The binder covers a surface of elongation factor 1-beta, from a TACK group archaeon, where strands, loops and part of a helix present a mix of hydrophobic and acidic side chains. It is a nanobody of 126 residues, numbered sequentially along the chain rather than by an antibody scheme.

Target sequence, possibly one domain of the protein: MDKMARLIVTVKIMPSDINVNLKDVYEQLKSTLPKEYSVLNYEIVPIAFGLKSLLVNISMPEEKEGGTSELEDIISNMDNVQSVEVLRVSRTF

Starting nanobody: QVQLQESGGGLVAAGGSLRLSCAASGNIGIIFYRGWYRQAPGKERELVASISSRGKINYADSVKGRFTISRDNAKNTVYLAMASLKPEDTAVYYCAALLRQAPPGHPNRYTANLYWGQGTQVTVSS

A model of the two together, with the target as the first chain:
Amino acid sequence: MDKMARLIVTVKIMPSDINVNLKDVYEQLKSTLPKEYSVLNYEIVPIAFGLKSLLVNISMPEEKEGGTSELEDIISNMDNVQSVEVLRVSRTF
Amino acid sequence: QVQLQESGGGLVAAGGSLRLSCAASGNIGIIFYRGWYRQAPGKERELVASISSRGKINYADSVKGRFTISRDNAKNTVYLAMASLKPEDTAVYYCAALLRQAPPGHPNRYTANLYWGQGTQVTVSS
Repeated sequence: MDKMARLIVTVKIMPSDINVNLKDVYEQLKSTLPKEYSVLNYEIVPIAFGLKSLLVNISMPEEKEGGTSELEDIISNMDNVQSVEVLRVSRTF
Repeated sequence: QVQLQESGGGLVAAGGSLRLSCAASGNIGIIFYRGWYRQAPGKERELVASISSRGKINYADSVKGRFTISRDNAKNTVYLAMASLKPEDTAVYYCAALLRQAPPGHPNRYTANLYWGQGTQVTVSS
């Protein structure tokens, strides 16, 4: 079957500063990603030193050339983002 | 391949002073945050003091005015000067660092990774 399966990618986004509003980062992510990505949900998780991270589940095409590279590039270049890490890649049916 | 080496703990009388040191070695990358946590018996680990890469310092309320965090970036070392020590300060003190590192094979893709030292005991006698 040639119908594209989708992946669910869990990314961990670290803010540039303790004062960054992670809910605003989440909303900016939704408006920034190309249409082939679907932002599903998020969670805010404490890390250390009063910093929190933003965990986001994102749906993307399984056969996207370069895998998650474009997604990571887009997120890493967003304002108020210090780093992005792909934690998990899961297949859907 | 990052190691945090603590030193300077020990036994001290109430009202006394100690200075803790924490040297970082290995593939450190870029230091995002450094600081000190402590854990007393039967209690959760708590943040004592932190310093960001940009020099922003934060202290727990219980140590403000008595403890001073500082750094020597040339030696990748962070310090905790502890003065006016109280029995309540008795704990294992842990150095912690949040480092920005590139994974192998991905030199332009940084992650933030949290590292802990082994801990050093501080005991304040009454």

Every structure and every verdict on binding here comes from computation, and none from experiment.

In the starting model, target F49 lies in a loop, surrounded by binder Y33, Y37, L47, S50, A96 and L98, with Y37 also hydrogen bonding to its backbone. Binder F32 rests against target S16, L51 and Q82, while CDR3 reaches target M14, A48, E72, D73, Q82 and E85. Substitutions are always in the binder, and each mutant is built on and compared with the running best, initially the starting design.

## Mutant 1: T111L

T111L leaves the ranking essentially unchanged. This CDR3 position lies against target E85 as either threonine or leucine, and extra hydrocarbon seems to offer little beside an acidic side chain. The starting design remains the running best.

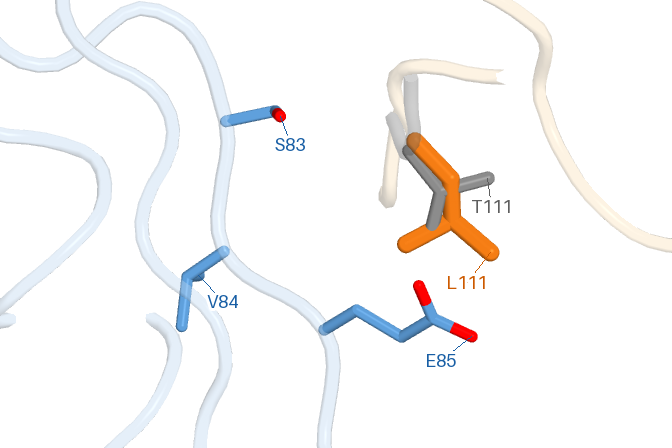
T111L near target S83, V84 and E85, with the old side chain gray, the new one orange and target residues blue. In every panel, a dashed line is a polar contact in that particular model; the description keeps to bonds found in a majority of the models.

## Mutant 2: L98V/R109Q

L98V/R109Q ranks lower. In CDR3, V98 keeps leucine's contact with target F49 and adds L51, and the backbone of binder A112 gains a hydrogen bond to target K12. Neutral Q109, however, loses arginine's salt bridges to E72 and D73 on the target helix and only grazes the surface. Lost charge pairing is a plausible cause, though neither substitution is tested alone.

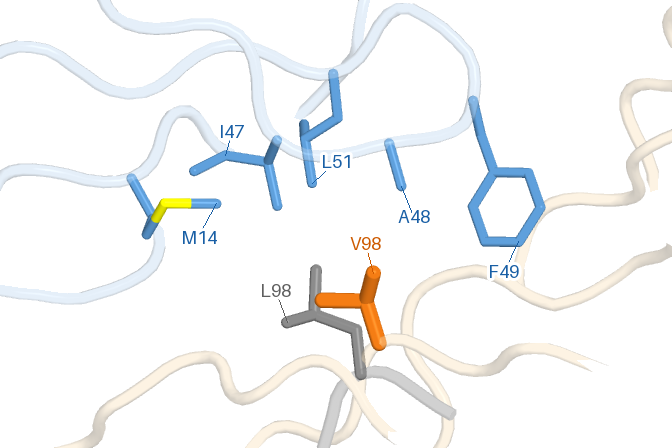
L98V beside target M14, I47, A48, F49 and L51.

## Mutant 3: F32Y/Y33I

Predicted binding is weaker with F32Y/Y33I. The original CDR1 rings together cover target S16, F49, L51 and Q82. One now gains a hydroxyl and the other becomes a smaller, branched side chain. The mutant cannot be placed reliably, so its new contacts are unknown.

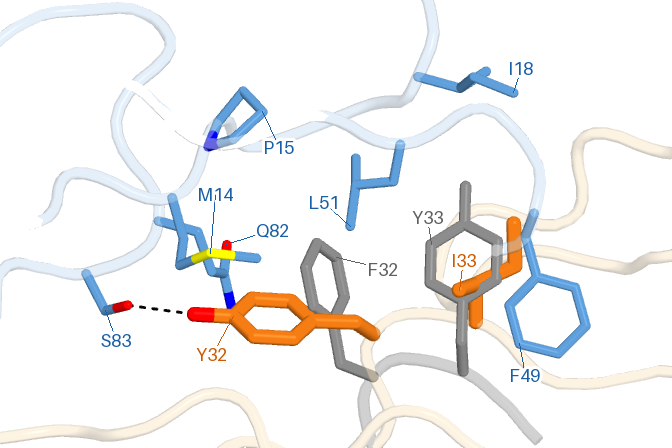
F32Y/Y33I with target M14, P15, I18, F49, L51, Q82 and S83.

## Mutant 4: Y33D/Y110M

The calculation disfavors Y33D/Y110M. D33 still meets target F49 but loses L51, and position 110 in CDR3 stays marginal. The whole nanobody shifts: binder F32 loses all its partners, while new contacts form, including a salt bridge from binder R100 to target D17. A short, charged aspartate is probably a poor replacement for a ring against hydrophobic residues.

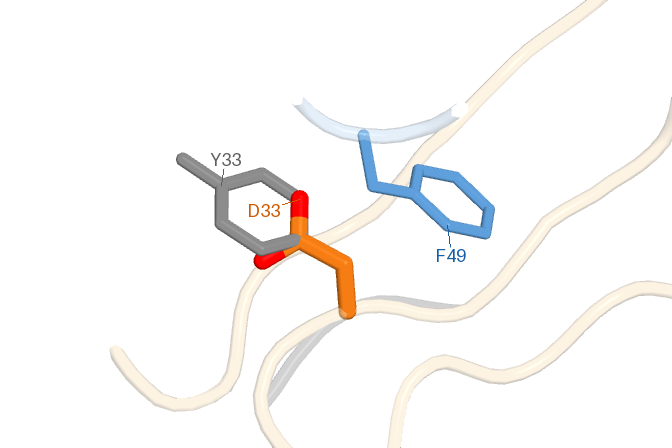
Y33D near target F49, with the old binder laid onto the new pose.

## Mutant 5: A112S/L114Q

A112S/L114Q is inferior by the score. Both substitutions make CDR3 more polar. S112 retains alanine's contact with target M14 and adds a hydrogen bond to S83, but Q114 only brushes target A48, where leucine sat snugly. The new bond may not repay the lost nonpolar packing.

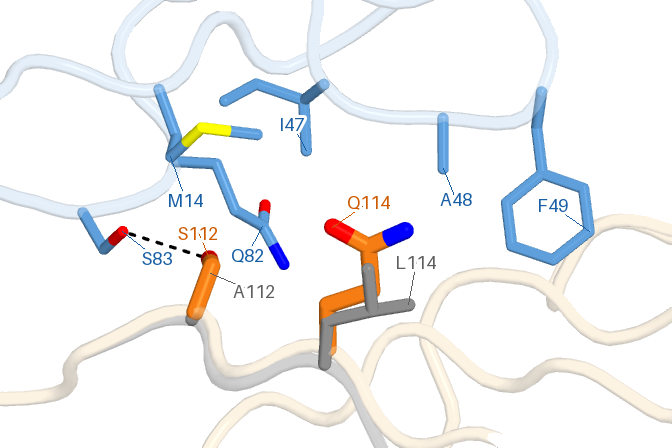
A112S/L114Q with target M14, I47, A48, F49, Q82 and S83.

## Mutant 6: L98F/Y110L

L98F/Y110L is expected to reduce affinity. Before substitution, L98 lies against target F49, whereas Y110 only skims target S83 and V84. A rigid ring at 98 could crowd the space around F49, but no dependable pose emerges to show this.

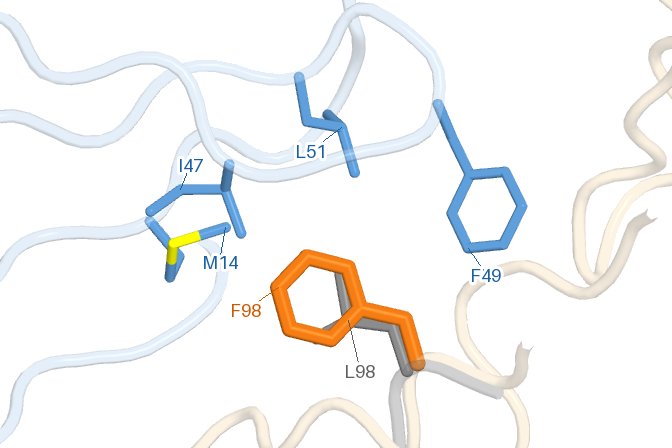
L98F near target M14, I47, F49 and L51.

## Mutant 7: Y33F/S50R

Y33F/S50R ranks below the running best, and its placement is uncertain. Binder Y33 and S50, the latter in CDR2, both originally contact target F49. Phenylalanine preserves the ring, while arginine brings bulk and charge into a small site. That makes S50R the likelier culprit, though the missing hydroxyl could also matter.

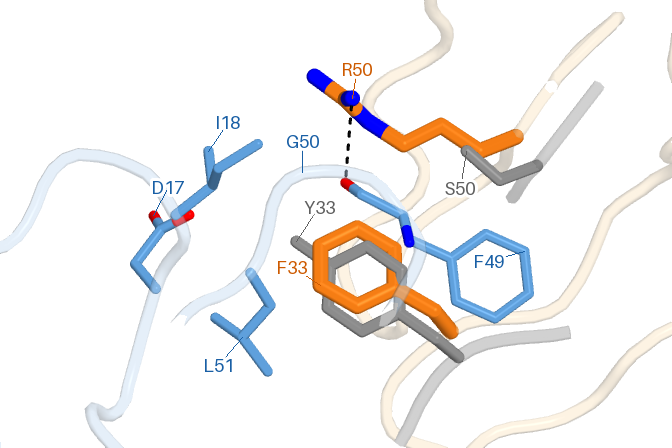
Y33F/S50R with target D17, I18, F49, G50 and L51.

## Mutant 8: Y110L

Y110L alone makes no appreciable difference to the score and is not kept. Leucine, like tyrosine, makes only glancing contact with target S83. This tolerance points to L98F as the source of the decline in mutant 6.

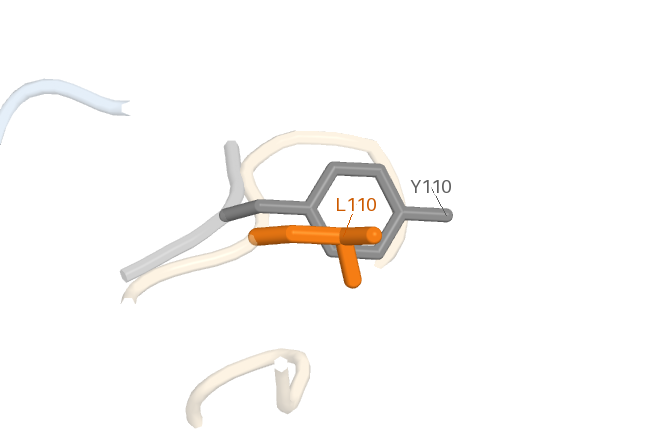
Y110L, with no target residue close enough to be drawn.

## Mutant 9: Y33L/G35D

Predicted binding is much weaker for Y33L/G35D, which yields no trustworthy pose. In the running best, G35 of CDR1 lies just within reach of target F49. Aspartate would put a charge beside that ring where there was no side chain, just as position 33 loses its aromatic surface.

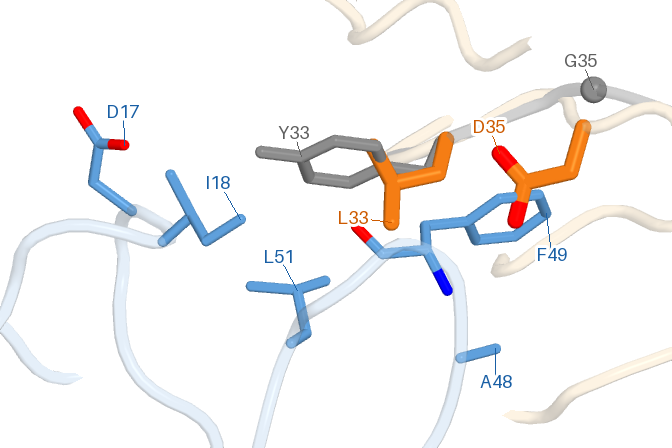
Y33L/G35D laid onto the earlier design's pose, with target D17, I18, A48, F49 and L51.

## Mutant 10: Y33L

Y33L by itself is disfavored by the calculation. Leucine keeps the contacts with target F49 and L51, and binder R54 gains a salt bridge to target D17, so the contacts do not explain the decline. Tyrosine's broad, flat ring may simply fit better. The steeper fall in mutant 9 suggests that G35D adds its own penalty.

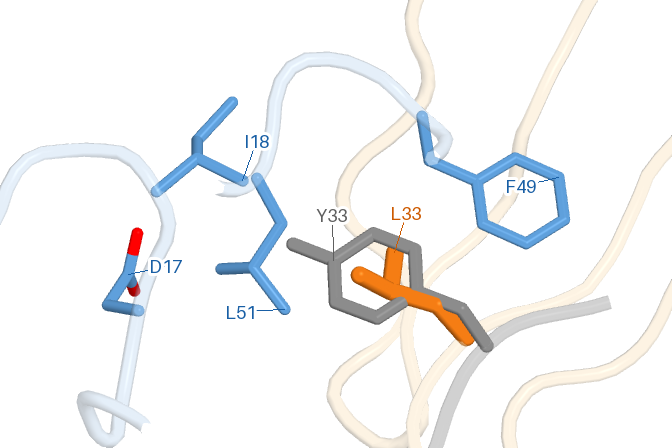
Y33L beside target D17, I18, F49 and L51.

## Mutant 11: H106R/T111R

H106R/T111R is superior by the score and becomes the running best. R111 keeps threonine's packing on target E85 and adds a salt bridge to it. R106, also in CDR3, has no steady target contact, just like the histidine it replaces. Extra positive charge plausibly suits this acidic region, but the gain belongs to the pair. In this model, binder Y33 also reaches target I18.

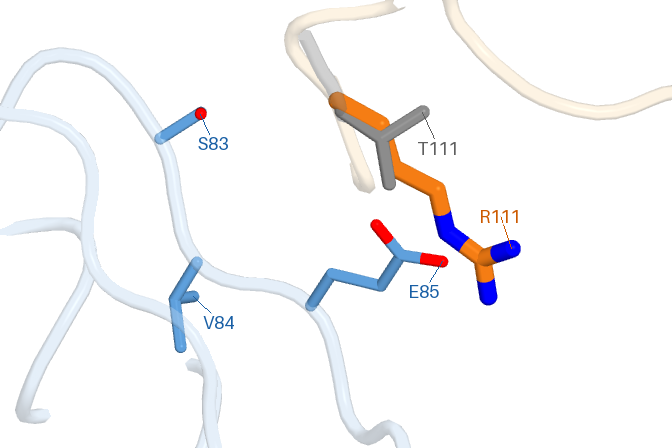
T111R beside target S83, V84 and E85.

## Mutant 12: Y33T/R100K

Y33T/R100K ranks far lower. Threonine is probably too small to span target I18, F49 and L51 as tyrosine does. Lysine keeps the charge at 100 in CDR3 but lacks the flat end of the arginine that rests on target Q82. With no reliable pose, both explanations are tentative.

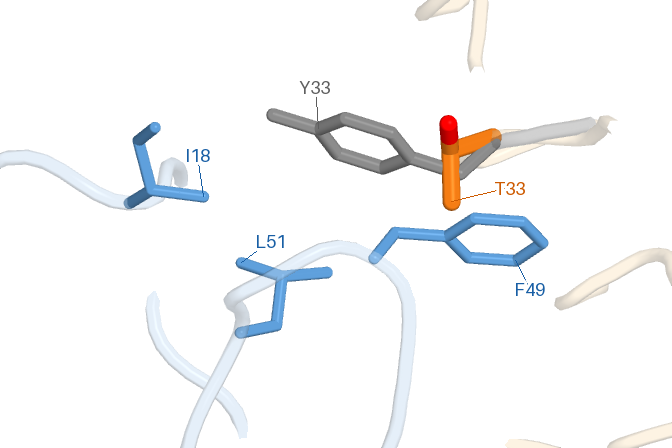
Y33T laid onto the earlier design's pose, near target I18, F49 and L51.

## Mutant 13: R34L/G35Y

R34L/G35Y is expected to reduce affinity sharply. Both original CDR1 residues have only slight contact with target F49, and the mutant cannot be positioned with confidence. Tyrosine may fill space that F49 needs, although losing R34 could also disturb the binder's own structure.

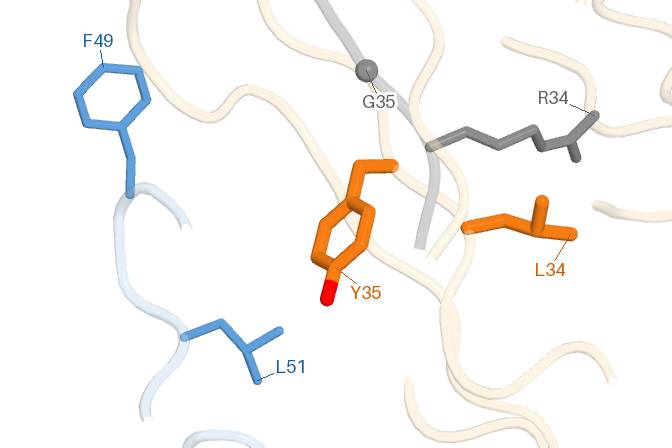
R34L/G35Y near target F49 and L51.

## Mutant 14: L114F

With L114F, predicted binding is weaker. Phenylalanine keeps leucine's contact with target A48 and adds F49, while binder R106 forms a salt bridge to target E72. These added contacts do not account for the result, though the larger ring may fit less comfortably.

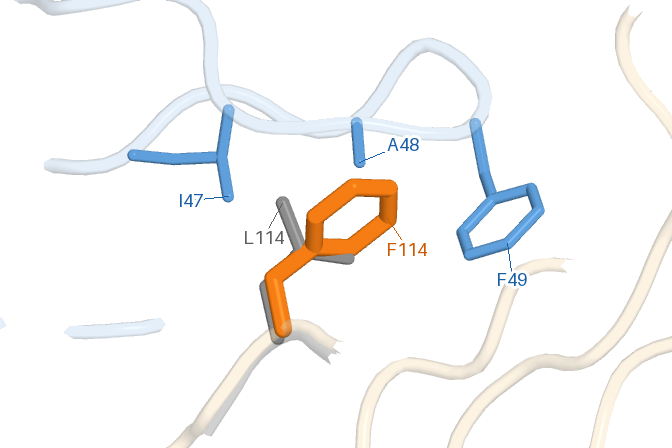
L114F beside target I47, A48 and F49.

## Mutant 15: Y33R/A97V

Y33R/A97V is markedly inferior by the score. R33 holds on to target F49 but gives up I18 and L51, while position 97 in CDR3 remains at the fringe of F49. The contacts suggest that a flexible, charged side chain covers this hydrophobic patch poorly, although a cost from A97V cannot be excluded.

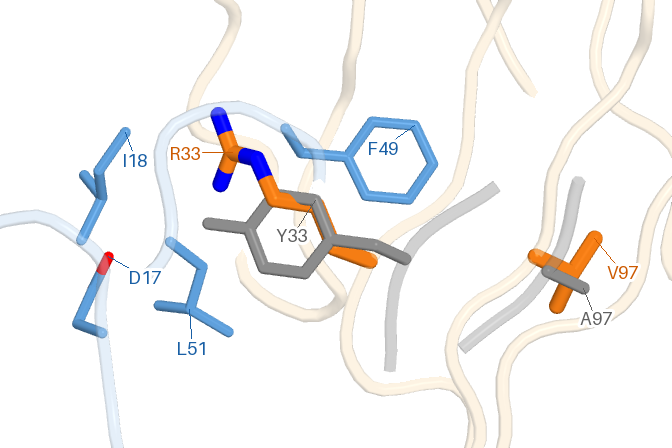
Y33R/A97V with target D17, I18, F49 and L51.

## Mutant 16: Y33D/L98I

The calculation strongly disfavors Y33D/L98I. D33 retains only target F49, losing I18 and L51. I98 extends from F49 to target I47 and L51, and binder Y37 and L114 gain contacts too. These additions apparently cannot offset trading the ring for a charge, and isoleucine's branching may carry its own cost.

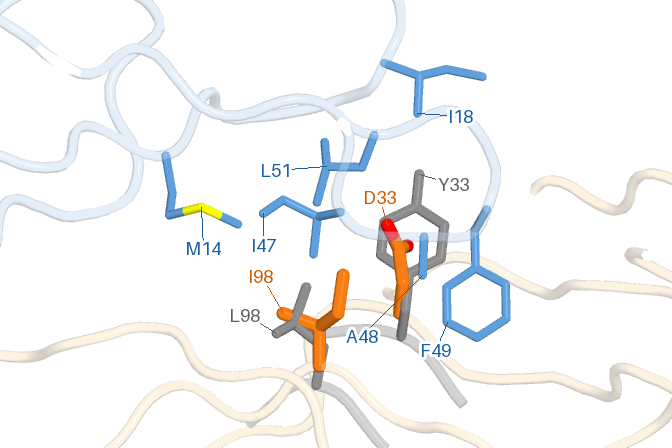
Y33D/L98I with target M14, I18, I47, A48, F49 and L51.

## Mutant 17: A112V

A112V is expected to enhance affinity and is carried forward as the running best. Valine meets target M14 as alanine does, and its two additional carbons probably pack more fully against the methionine. Binder R106 also pairs with target E72, though that bridge accompanied a decline in mutant 14 and is no guarantee of improvement.

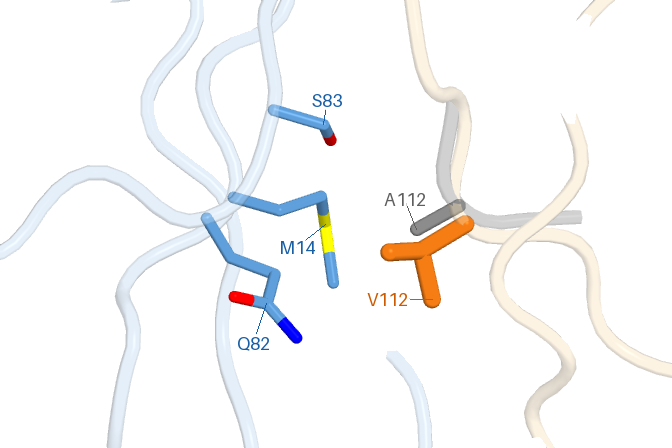
A112V beside target M14, Q82 and S83.

## Mutant 18: F32Y

F32Y ranks lower. Tyrosine preserves the packing on target S16, L51 and Q82 and adds hydrogen bonds to the backbone of target P15 and S16. The contacts alone do not explain the loss. One possibility is that removing water from the hydroxyl costs more than the new bonds return.

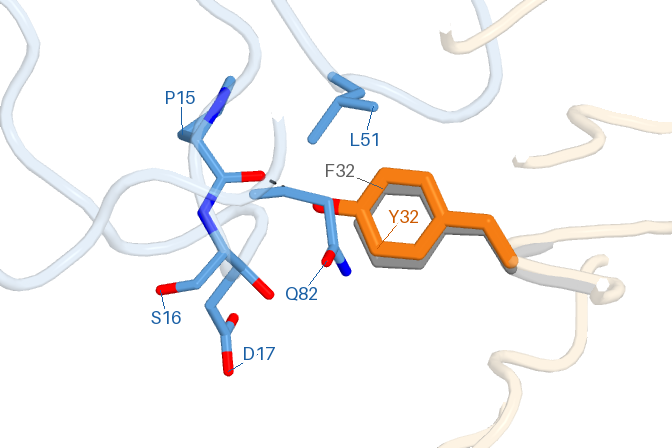
F32Y with target P15, S16, D17, L51 and Q82.

## Mutant 19: Y110F/R111Y

Y110F/R111Y is about level with the running best and is not adopted. F110 remains peripheral, and binder L98 picks up target I47. Y111 still lies against target E85 but loses the salt bridge, suggesting that this bridge is dispensable here or that other packing compensates.

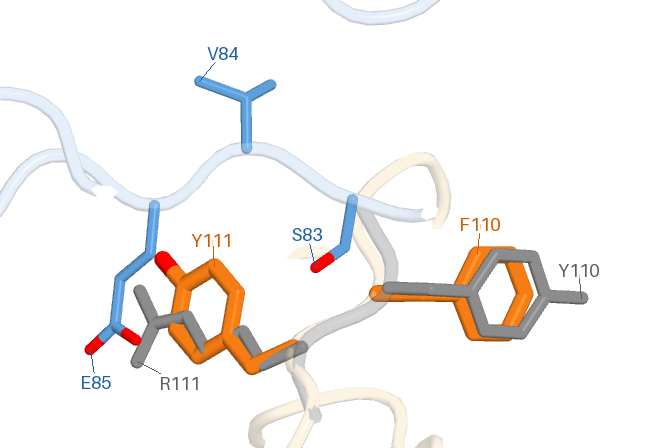
Y110F/R111Y near target S83, V84 and E85.

## The resulting design

The best design overall is mutant 17, carrying H106R/T111R/A112V. It ranks far higher than the starting nanobody, and its predicted interface is moderately confident.

Final sequence: QVQLQESGGGLVAAGGSLRLSCAASGNIGIIFYRGWYRQAPGKERELVASISSRGKINYADSVKGRFTISRDNAKNTVYLAMASLKPEDTAVYYCAALLRQAPPGRPNRYRVNLYWGQGTQVTVSS

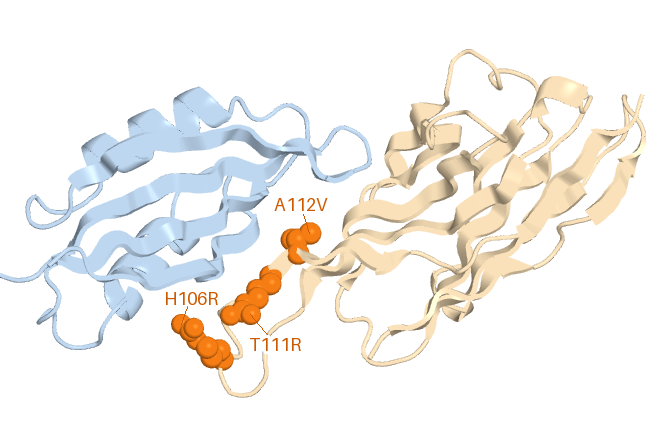
The whole final complex, with the target pale blue, the binder pale orange and side chains that differ from the start as orange spheres.

## What this target wants

The predictions favor a close-fitting enclosure for target F49, formed by binder Y33, Y37, L47, S50, A96 and L98. Tyrosine is the preferred residue at 33: every mutant replacing it ranks lower, although only leucine is tested alone. Mutants bringing bulk or charge to G35 or S50 also fare poorly, always alongside a second substitution.

Nearby, the calculation favors nonpolar side chains of the right size: phenylalanine over tyrosine at 32, valine over alanine at 112 against target M14, and leucine over phenylalanine at 114 against target A48, and probably at 98 too.

Toward the acidic residues, the favored design offers arginines: R109 to target E72 and D73, R106 to E72, and R111 to E85. Their individual contributions are unresolved, and positions 110 and 111 tolerate several side chains. The predictions argue against putting charge into the hydrophobic center, and against keeping a substitution merely because it adds a contact or a hydrogen bond.